Predicted effects of binder mutations against a molybdenum cofactor assembly chaperone

The target is the nitrate reductase molybdenum cofactor assembly chaperone from Oceanithermus, and the sequence shown may be one domain of it.

Target sequence: MFEALALAFTYPREGLLEALEAELERAPAGPARKAFARFVAEVKRLELARWEEVYTATLDMNPRLVPYIGYVVWGESYRRGEFLARLKQAMDRLDLDTAGELPDHLVPVLRYLARTDEPLPELLEVLEPALARIRKDLHALEATNPYLHLLDALLQQVPAPERRKT

Starting binder, a 63-residue minibinder: DRERLLRRLQIQFRIFENYSDRIPRSDVRKARSLFRKPEPNSSDEEKIQAVRLFLKFLIIRSR

Here is the predicted structure of the unmutated complex.
């Protein structure tokens, strides 16, 4: 389901809704599919131009919602820089094109998780807490934002942290 | 494609204006001066992406 979620977090374009409806049809029943369906239903009500505005205000140009996993955890720091380098290296080994985004952006991260058999342990340690923080911040800003449903679907798919801080 | 990127940039700039009172005036003027119609050739796509990323940087910094 990570590939479907990565697709859903991309910039809206002609044909995206139809692609998401096809992914929803193939998704296994459960809470993740239910949340994904709510996202699709919400954006289906939007004309494309309006959906582009919602996307931009939520994911590109929102000072309170930063969709960069390493930034959420460590801010602008050497630690984030090390994380970016490790992600880039792992993505390069999979020939994953980040399409001009930083490697810790939500979309390349989801595409990486969809393609790897061996996710970076460092990513798995921070992914769920970072997504929970992003979801919390978005809810505080706009409780009716359709991307809350998409974040809920994603949180159902991400494993709980298996490693605790030692 | 260039047309989609230009539309995306126009939307970003409209939203950027909503936050311009939180950003130093010199940075706002720079963003507006960078928001120019790109030349109608292939290098324009790279220029559009650079402006788009600069606007995202300014928004994050305004936190």
């Amino acid at each position: 389901m990570f590939e479907a979620l990565a697709l859903a977090f991309t910039y809206p374009r002609e044909g995206l809704l139809e692609a998401l409806e096809a992914e929803l049809e193939r998704a296994p029943a459960g809470p993740a599919r239910k949340a994904f369906a709510r996202f699709v239903a919400e954006v289906k009500r939007l004309e494309l131009a309006r959906w582009e505005e919602v996307y931009t205000a939520t994911l590109d140009m929102n000072p309170r919602l930063v969709p960069y996993i390493g930034y959420v955890v460590w801010g602008e720091s050497y630690r984030r820089g090390e994380f970016l380098a490790r992600l880039k290296q792992a993505m390069d080994r999979l020939d994953l094109d980040t399409a001009g985004e930083l490697p810790d952006h939500l979309v390349p991260v989801l595409r990486y998780l969809a393609r790897t058999d061996e996710p970076l342990p460092e990513l798995l340690e921070v992914l769920e807490p970072a997504l929970a923080r992003i979801r919390k911040d978005l809810h505080a800003l706009e409780a009716t934002n359709p991307y809350l449903h998409l974040l809920d679907a994603l949180l159902q798919q991400v494993p709980a942290p298996e490693r605790r801080k030692t | 494609d260039r047309e989609r990127l230009l539309r995306r940039l126009q939307i970003q700039f409209r939203i950027f204006e909503n936050y311009s009172d939180r950003i130093p005036r010199s940075d706002v003027r720079k963003a507006r001066s960078l928001f120019r119609k790109p030349e109608p050739n292939s290098s324009d796509e790279e220029k559009i992406q650079a402006v788009r990323l600069f606007l995202k940087f300014l928004i994050i910094r305004s936190r």

Structures and outcomes alike are computed: every result below is a predicted change in binding, and none has been measured.

The first candidate carries Gln12→Lys, in the binder's helix 1. It comes out behind the starting design in the prediction, so the starting design remains the running best. Gln12 lies against the target's Thr56 and Met61. The replacement lysine is not placed reliably in the model, so its own contacts cannot be read. A likely reason for the loss is that a long, charged chain sits poorly beside the nonpolar side chain of Met61, even with the acidic Asp60 nearby.

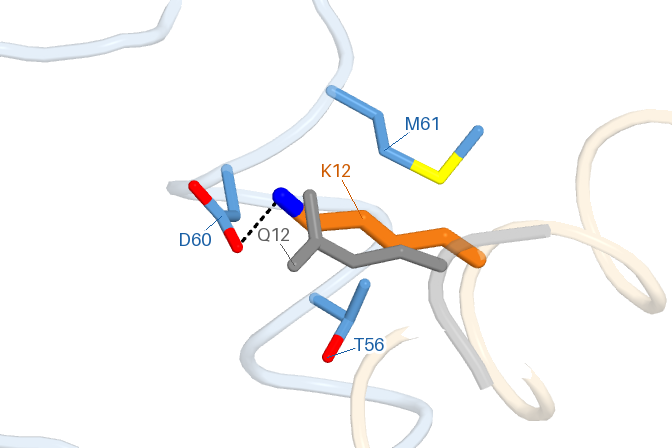
Close-up of Gln12→Lys with the target's Thr56, Asp60 and Met61; the old side chain is gray, the new one orange and the target's residues blue. The close-ups each come from a single predicted structure, whose polar contacts are dashed; some don't hold up in repeat predictions, and the text doesn't count them.

The next candidate has Arg14→Ala, also in helix 1. The model sees essentially no change, and the mutation is not kept. In the starting design, Arg14 forms a salt bridge with the target's Glu53; alanine is too short to do so and has no lasting contact with the target. That the prediction hardly moves suggests this salt bridge adds little on its own.

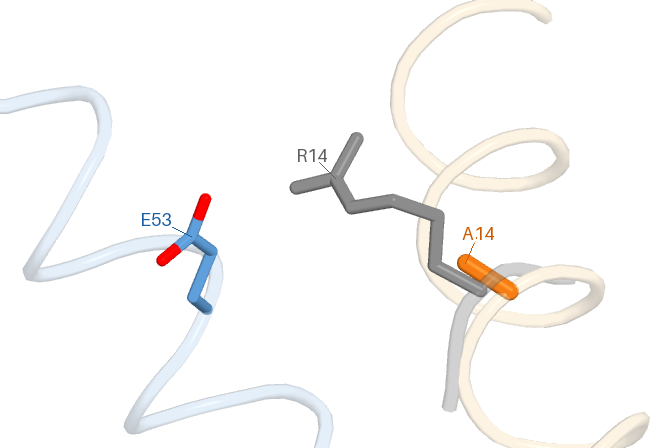
Close-up of Arg14→Ala with the target's Glu53.

Ile11→Arg changes a helix 1 residue that lies over the target's Glu52, Glu53 and Thr56. This candidate is more likely to bind, by the model, and becomes the running best. The new arginine still covers all three residues, and it adds salt bridges to both glutamates and a hydrogen bond to the target's Tyr11. Elsewhere, binder Arg7 loses its salt bridge with Glu52 and Phe16 its contact with Met61. The gain probably reflects charge: isoleucine offers nothing to a pair of acids, whereas arginine can pair with them.

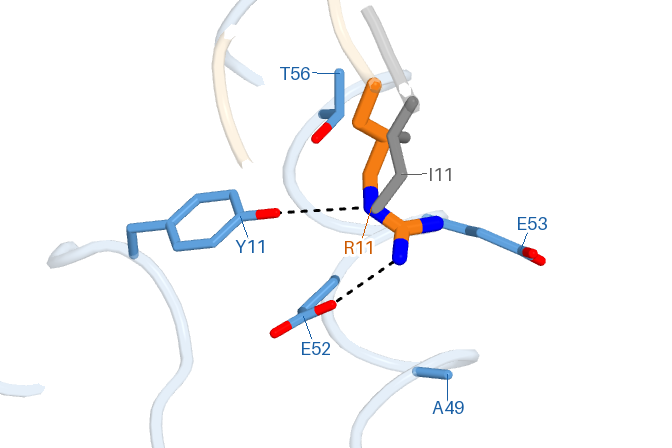
Close-up of Ile11→Arg with the target's Tyr11, Ala49, Glu52, Glu53 and Thr56.

Gln12→Ala returns to the position next door, where glutamine now touches the target's Asp60 and Met61. The modelled interface improves, and alanine is carried forward alongside Arg11. The small side chain keeps the contact with Met61 and gives up the one with Asp60. Around it, Arg7 regains its salt bridge with Glu52 and Arg8 gains a hydrogen bond to Tyr55, while Lys56 loses its salt bridge with Asp60 and its hydrogen bond to Tyr68. A small nonpolar residue probably suits the surface of Met61 better than a larger polar one, which also fits the poor showing of lysine here.

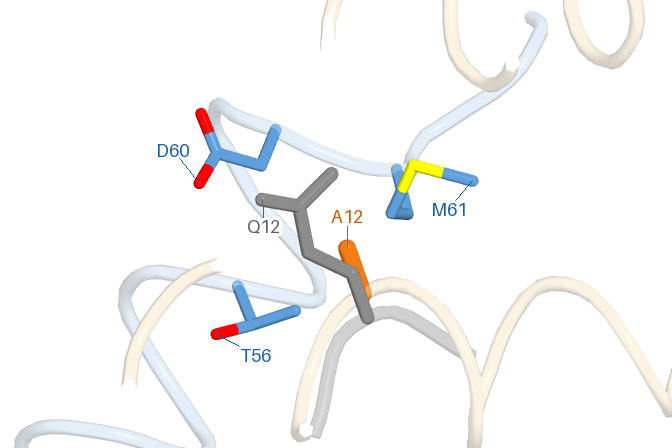
Close-up of Gln12→Ala with the target's Thr56, Asp60 and Met61.

In helix 3, Leu53→Gln replaces a nonpolar residue that rests on the target's Tyr68 and Leu102. The prediction is level with the running best, which stays as it was. Glutamine drops both of those contacts and instead hydrogen-bonds to Glu101 and to the backbone of Gly100. The new polar contacts may roughly pay for the lost nonpolar ones.

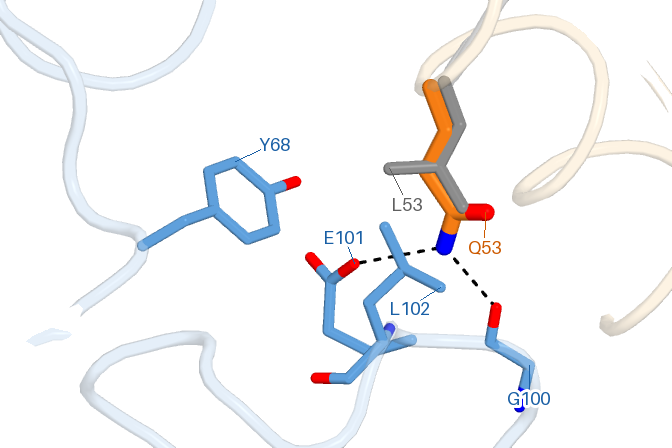
Close-up of Leu53→Gln with the target's Tyr68, Gly100, Glu101 and Leu102.

Leu53→Ile tries a differently branched side chain of the same size at that position. It is expected to be a stronger binder than the running best and takes its place. Isoleucine keeps the contact with the target's Leu102, gains one with Glu101 and leaves Tyr68, which binder Phe57 now covers along with Val66. Since leucine and isoleucine are equally nonpolar, the difference presumably lies in shape and in how the neighbours settle, though the contacts do not settle the matter.

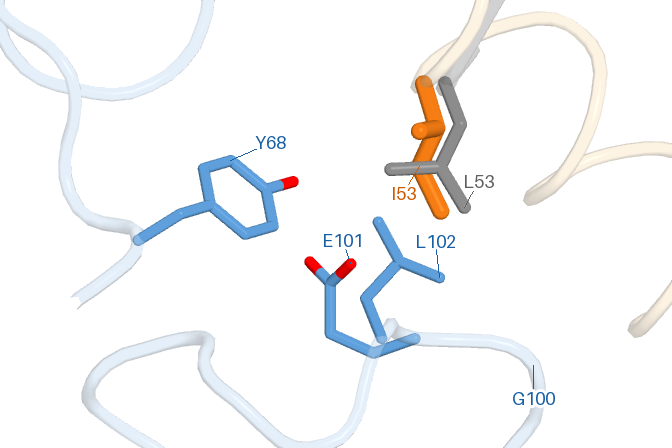
Close-up of Leu53→Ile with the target's Tyr68, Gly100, Glu101 and Leu102.

Glu46→Arg reverses the charge of a helix 3 residue at the edge of the interface. No real change is predicted, and glutamate stays. Glu46 makes only slight contact with the target's Gly100; arginine lies against that glycine and forms a salt bridge with Asp97. As with Arg14, a single salt bridge appears to count for little here, perhaps because the site is peripheral.

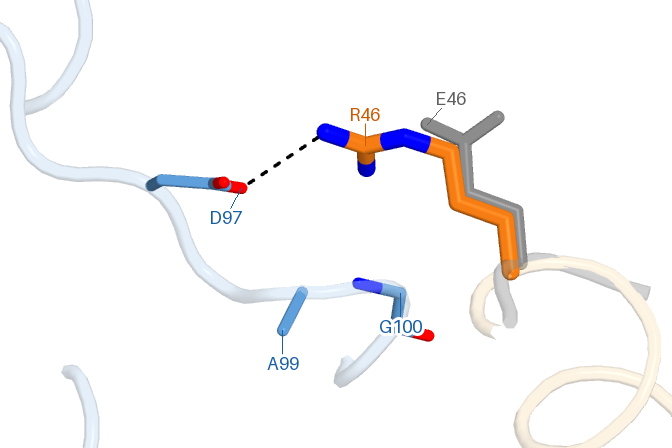
Close-up of Glu46→Arg with the target's Asp97, Ala99 and Gly100.

Lys56→Tyr, in the middle of helix 3, comes out even with the running best and is not adopted. Lys56 hydrogen-bonds to the backbone of the target's Asn62 and Leu65 and touches Val66. Tyrosine keeps the hydrogen bond to Leu65 and spreads over Asp60, Met61, Pro67 and Tyr68. Its broad aromatic ring makes more contacts, but these may only replace what the lysine supplied.

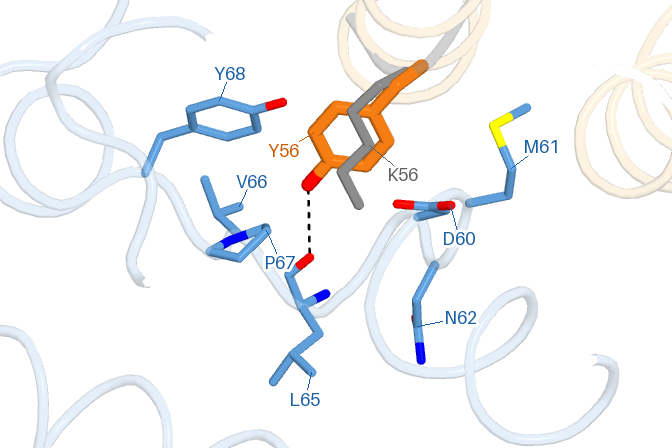
Close-up of Lys56→Tyr with the target's Asp60, Met61, Asn62, Leu65, Val66, Pro67 and Tyr68.

Arg4→Lys is a conservative mutation near the start of helix 1. It makes no appreciable difference in the prediction, so arginine remains. Both side chains lie against the target's Arg13, a residue of the same charge. The swap preserves the positive charge and the contact, which is probably why little changes.

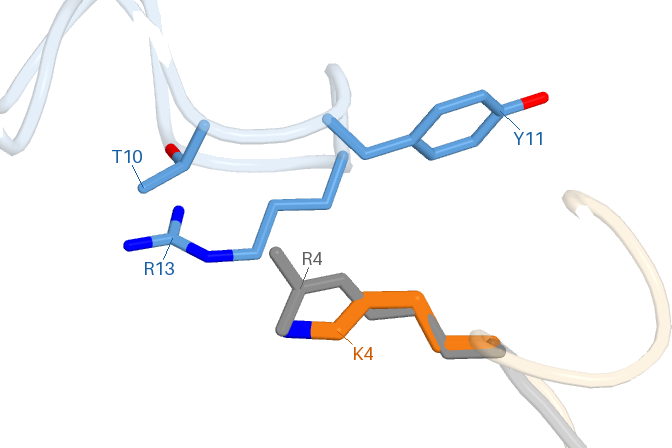
Close-up of Arg4→Lys with the target's Thr10, Tyr11 and Arg13.

Ile60→Glu puts an acid near the end of helix 3, where isoleucine lies on the target's Pro63 and Tyr71. The candidate is expected to be a weaker binder, and the running best stands. Glutamate makes only faint contact with Pro63, Val66 and Tyr71. A charged side chain finds no partner among these residues, and the nonpolar contact it replaces is largely lost.

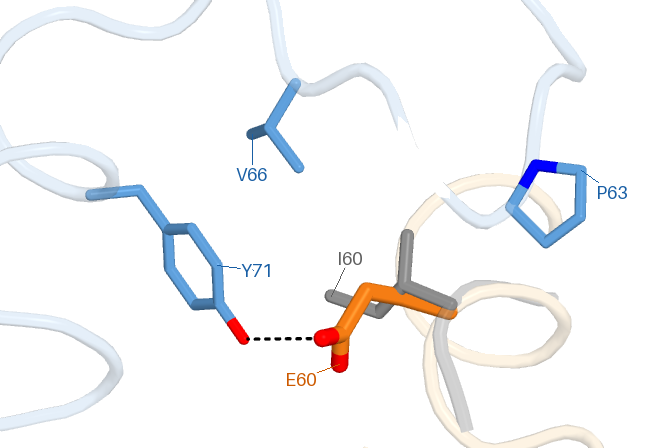
Close-up of Ile60→Glu with the target's Pro63, Val66 and Tyr71.

Arg63→Lys alters the binder's last residue, in a loop. The model scarcely distinguishes it from the running best, and it is not carried forward. Arginine only grazes the target's Arg64, and lysine has no lasting contact at all. With so little interaction at stake and the charge unchanged, a flat result is unsurprising.

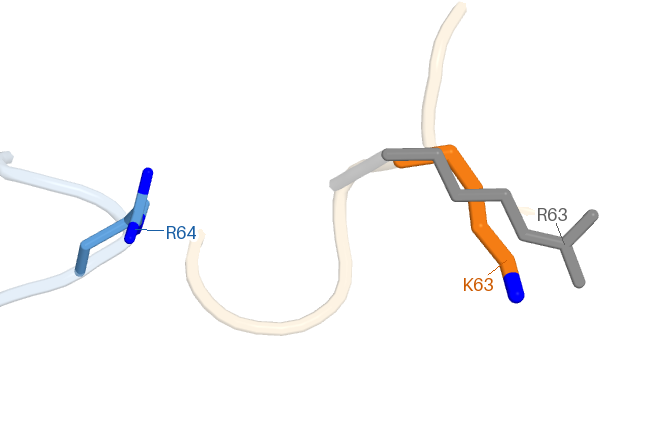
Close-up of Arg63→Lys with the target's Arg64.

Gln49→Tyr enlarges a helix 3 residue that touches the target's Gly100. This one is less likely to bind, by the model, and glutamine is retained. Yet tyrosine touches more of the target: Ala99, Gly100 and Glu101. Phe57 loses its contact with Val66 and Ile60 its contact with Pro63, but both are also lost in the Glu46→Arg candidate, which holds level. The contacts therefore do not explain the loss; the bulk of the ring may simply be hard to fit here.

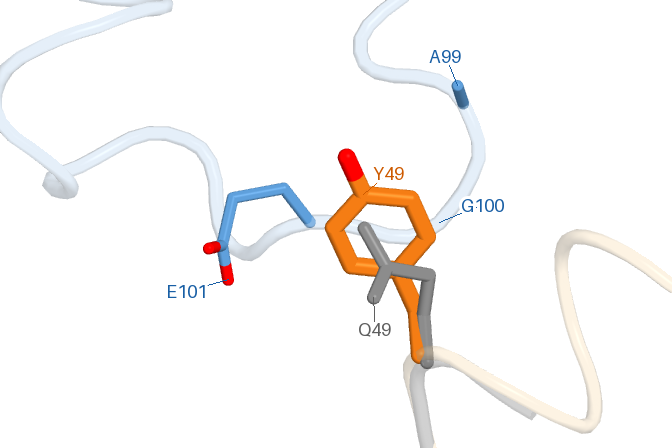
Close-up of Gln49→Tyr with the target's Ala99, Gly100 and Glu101.

Phe57→Met replaces an aromatic residue in helix 3 with a flexible nonpolar one. The outcome is about equal to the running best, and phenylalanine stays. Phe57 covers the target's Val66, Tyr68 and Tyr71, while methionine holds only Tyr68. Ile60 moves onto Val66, which may make up part of the difference.

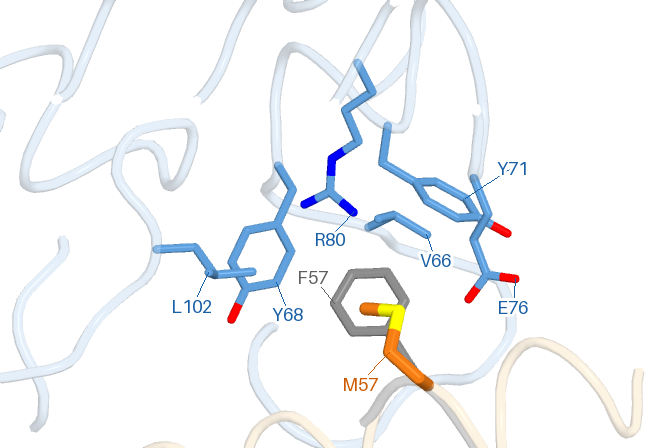
Close-up of Phe57→Met with the target's Val66, Tyr68, Tyr71, Glu76, Arg80 and Leu102.

Tyr19→Met makes a similar exchange at the far end of helix 1. Again the prediction barely shifts, and the running best is unchanged. Both side chains rest on the target's Pro63. That contact seems to need a sizeable, largely nonpolar side chain more than it needs an aromatic ring.

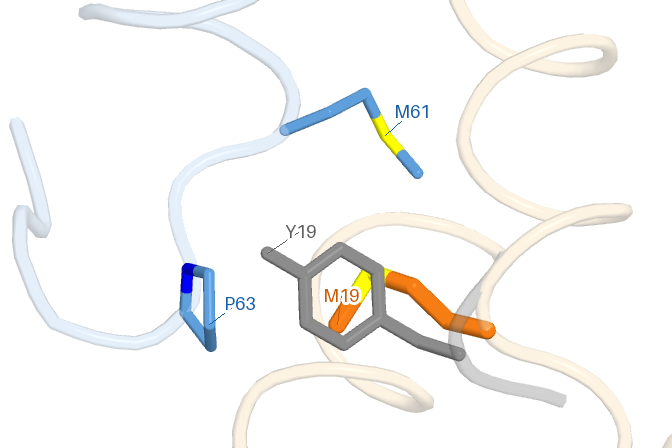
Close-up of Tyr19→Met with the target's Met61 and Pro63.

Lys56→Leu tests a purely nonpolar side chain where tyrosine was tried before. It, too, is predicted to match the running best without passing it. Leucine gives up the hydrogen bonds to the backbone of the target's Asn62 and Leu65 and the contact with Val66, and settles on Met61 and Tyr68. Polar and nonpolar contacts seem to be interchangeable at this position.

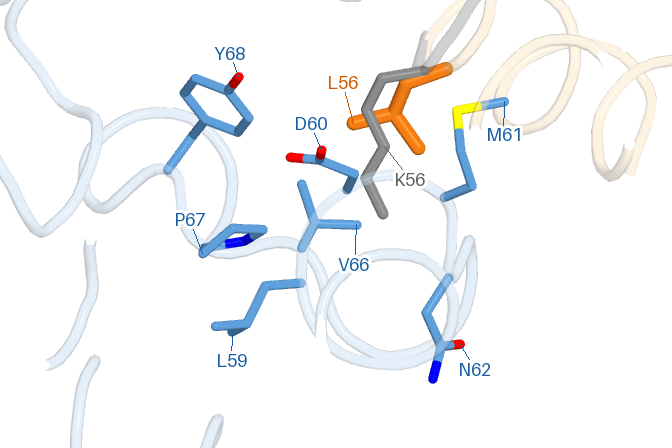
Close-up of Lys56→Leu with the target's Leu59, Asp60, Met61, Asn62, Val66, Pro67 and Tyr68.

Ile60→Val trims the residue that glutamate replaced earlier. The prediction stays where it was, and isoleucine is kept. Valine has only light contact with the target's Pro63, Arg64, Val66 and Tyr71. It resembles glutamate in touching little, but it remains nonpolar, which may be why it escapes the predicted loss.

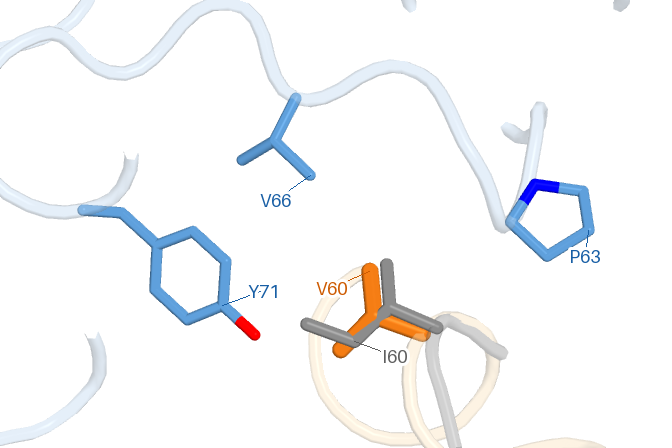
Close-up of Ile60→Val with the target's Pro63, Val66 and Tyr71.

The overall best is therefore the starting design with Ile11→Arg/Gln12→Ala/Leu53→Ile, and it is predicted to bind far more strongly than the starting design.

Final design: DRERLLRRLQRAFRIFENYSDRIPRSDVRKARSLFRKPEPNSSDEEKIQAVRIFLKFLIIRSR

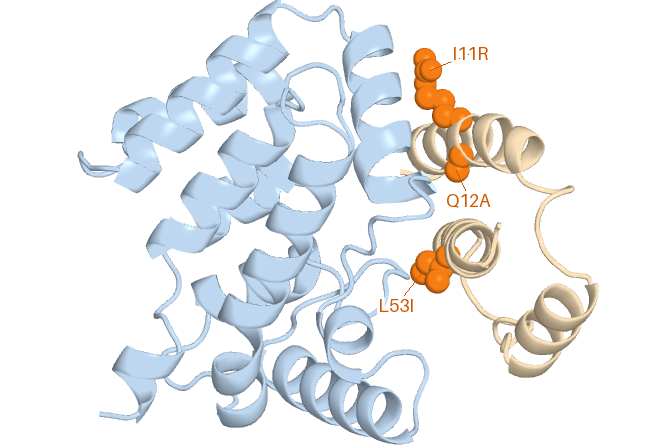
The whole final complex, with the target pale blue, the binder pale orange and the side chains that differ from the start shown as orange spheres.

What the predictions favor is a binder whose helix 1 brings positive charge to the target's acids and whose helix 3 lays nonpolar side chains on its loop. At position 11, arginine suits Glu52 and Glu53 better than isoleucine. Not every salt bridge pays, however: removing one at position 14 or adding one at position 46 changes little. Position 12, beside Met61, wants something small and nonpolar; alanine beats glutamine, and lysine is to be avoided. Position 53 favors isoleucine over leucine, with glutamine no better than leucine. Position 60 should stay nonpolar, as valine is tolerated and glutamate is not. Position 49 is better left as glutamine than filled with tyrosine, even though tyrosine makes more contacts. Positions 4, 19, 56, 57 and 63 accept the substitutions tried, so they offer room for other design needs. Arg7, Arg8, Ile15, Phe16, Arg52, Leu55 and Ile59 also contact the target in the final model, but none was varied, so their importance is only presumed.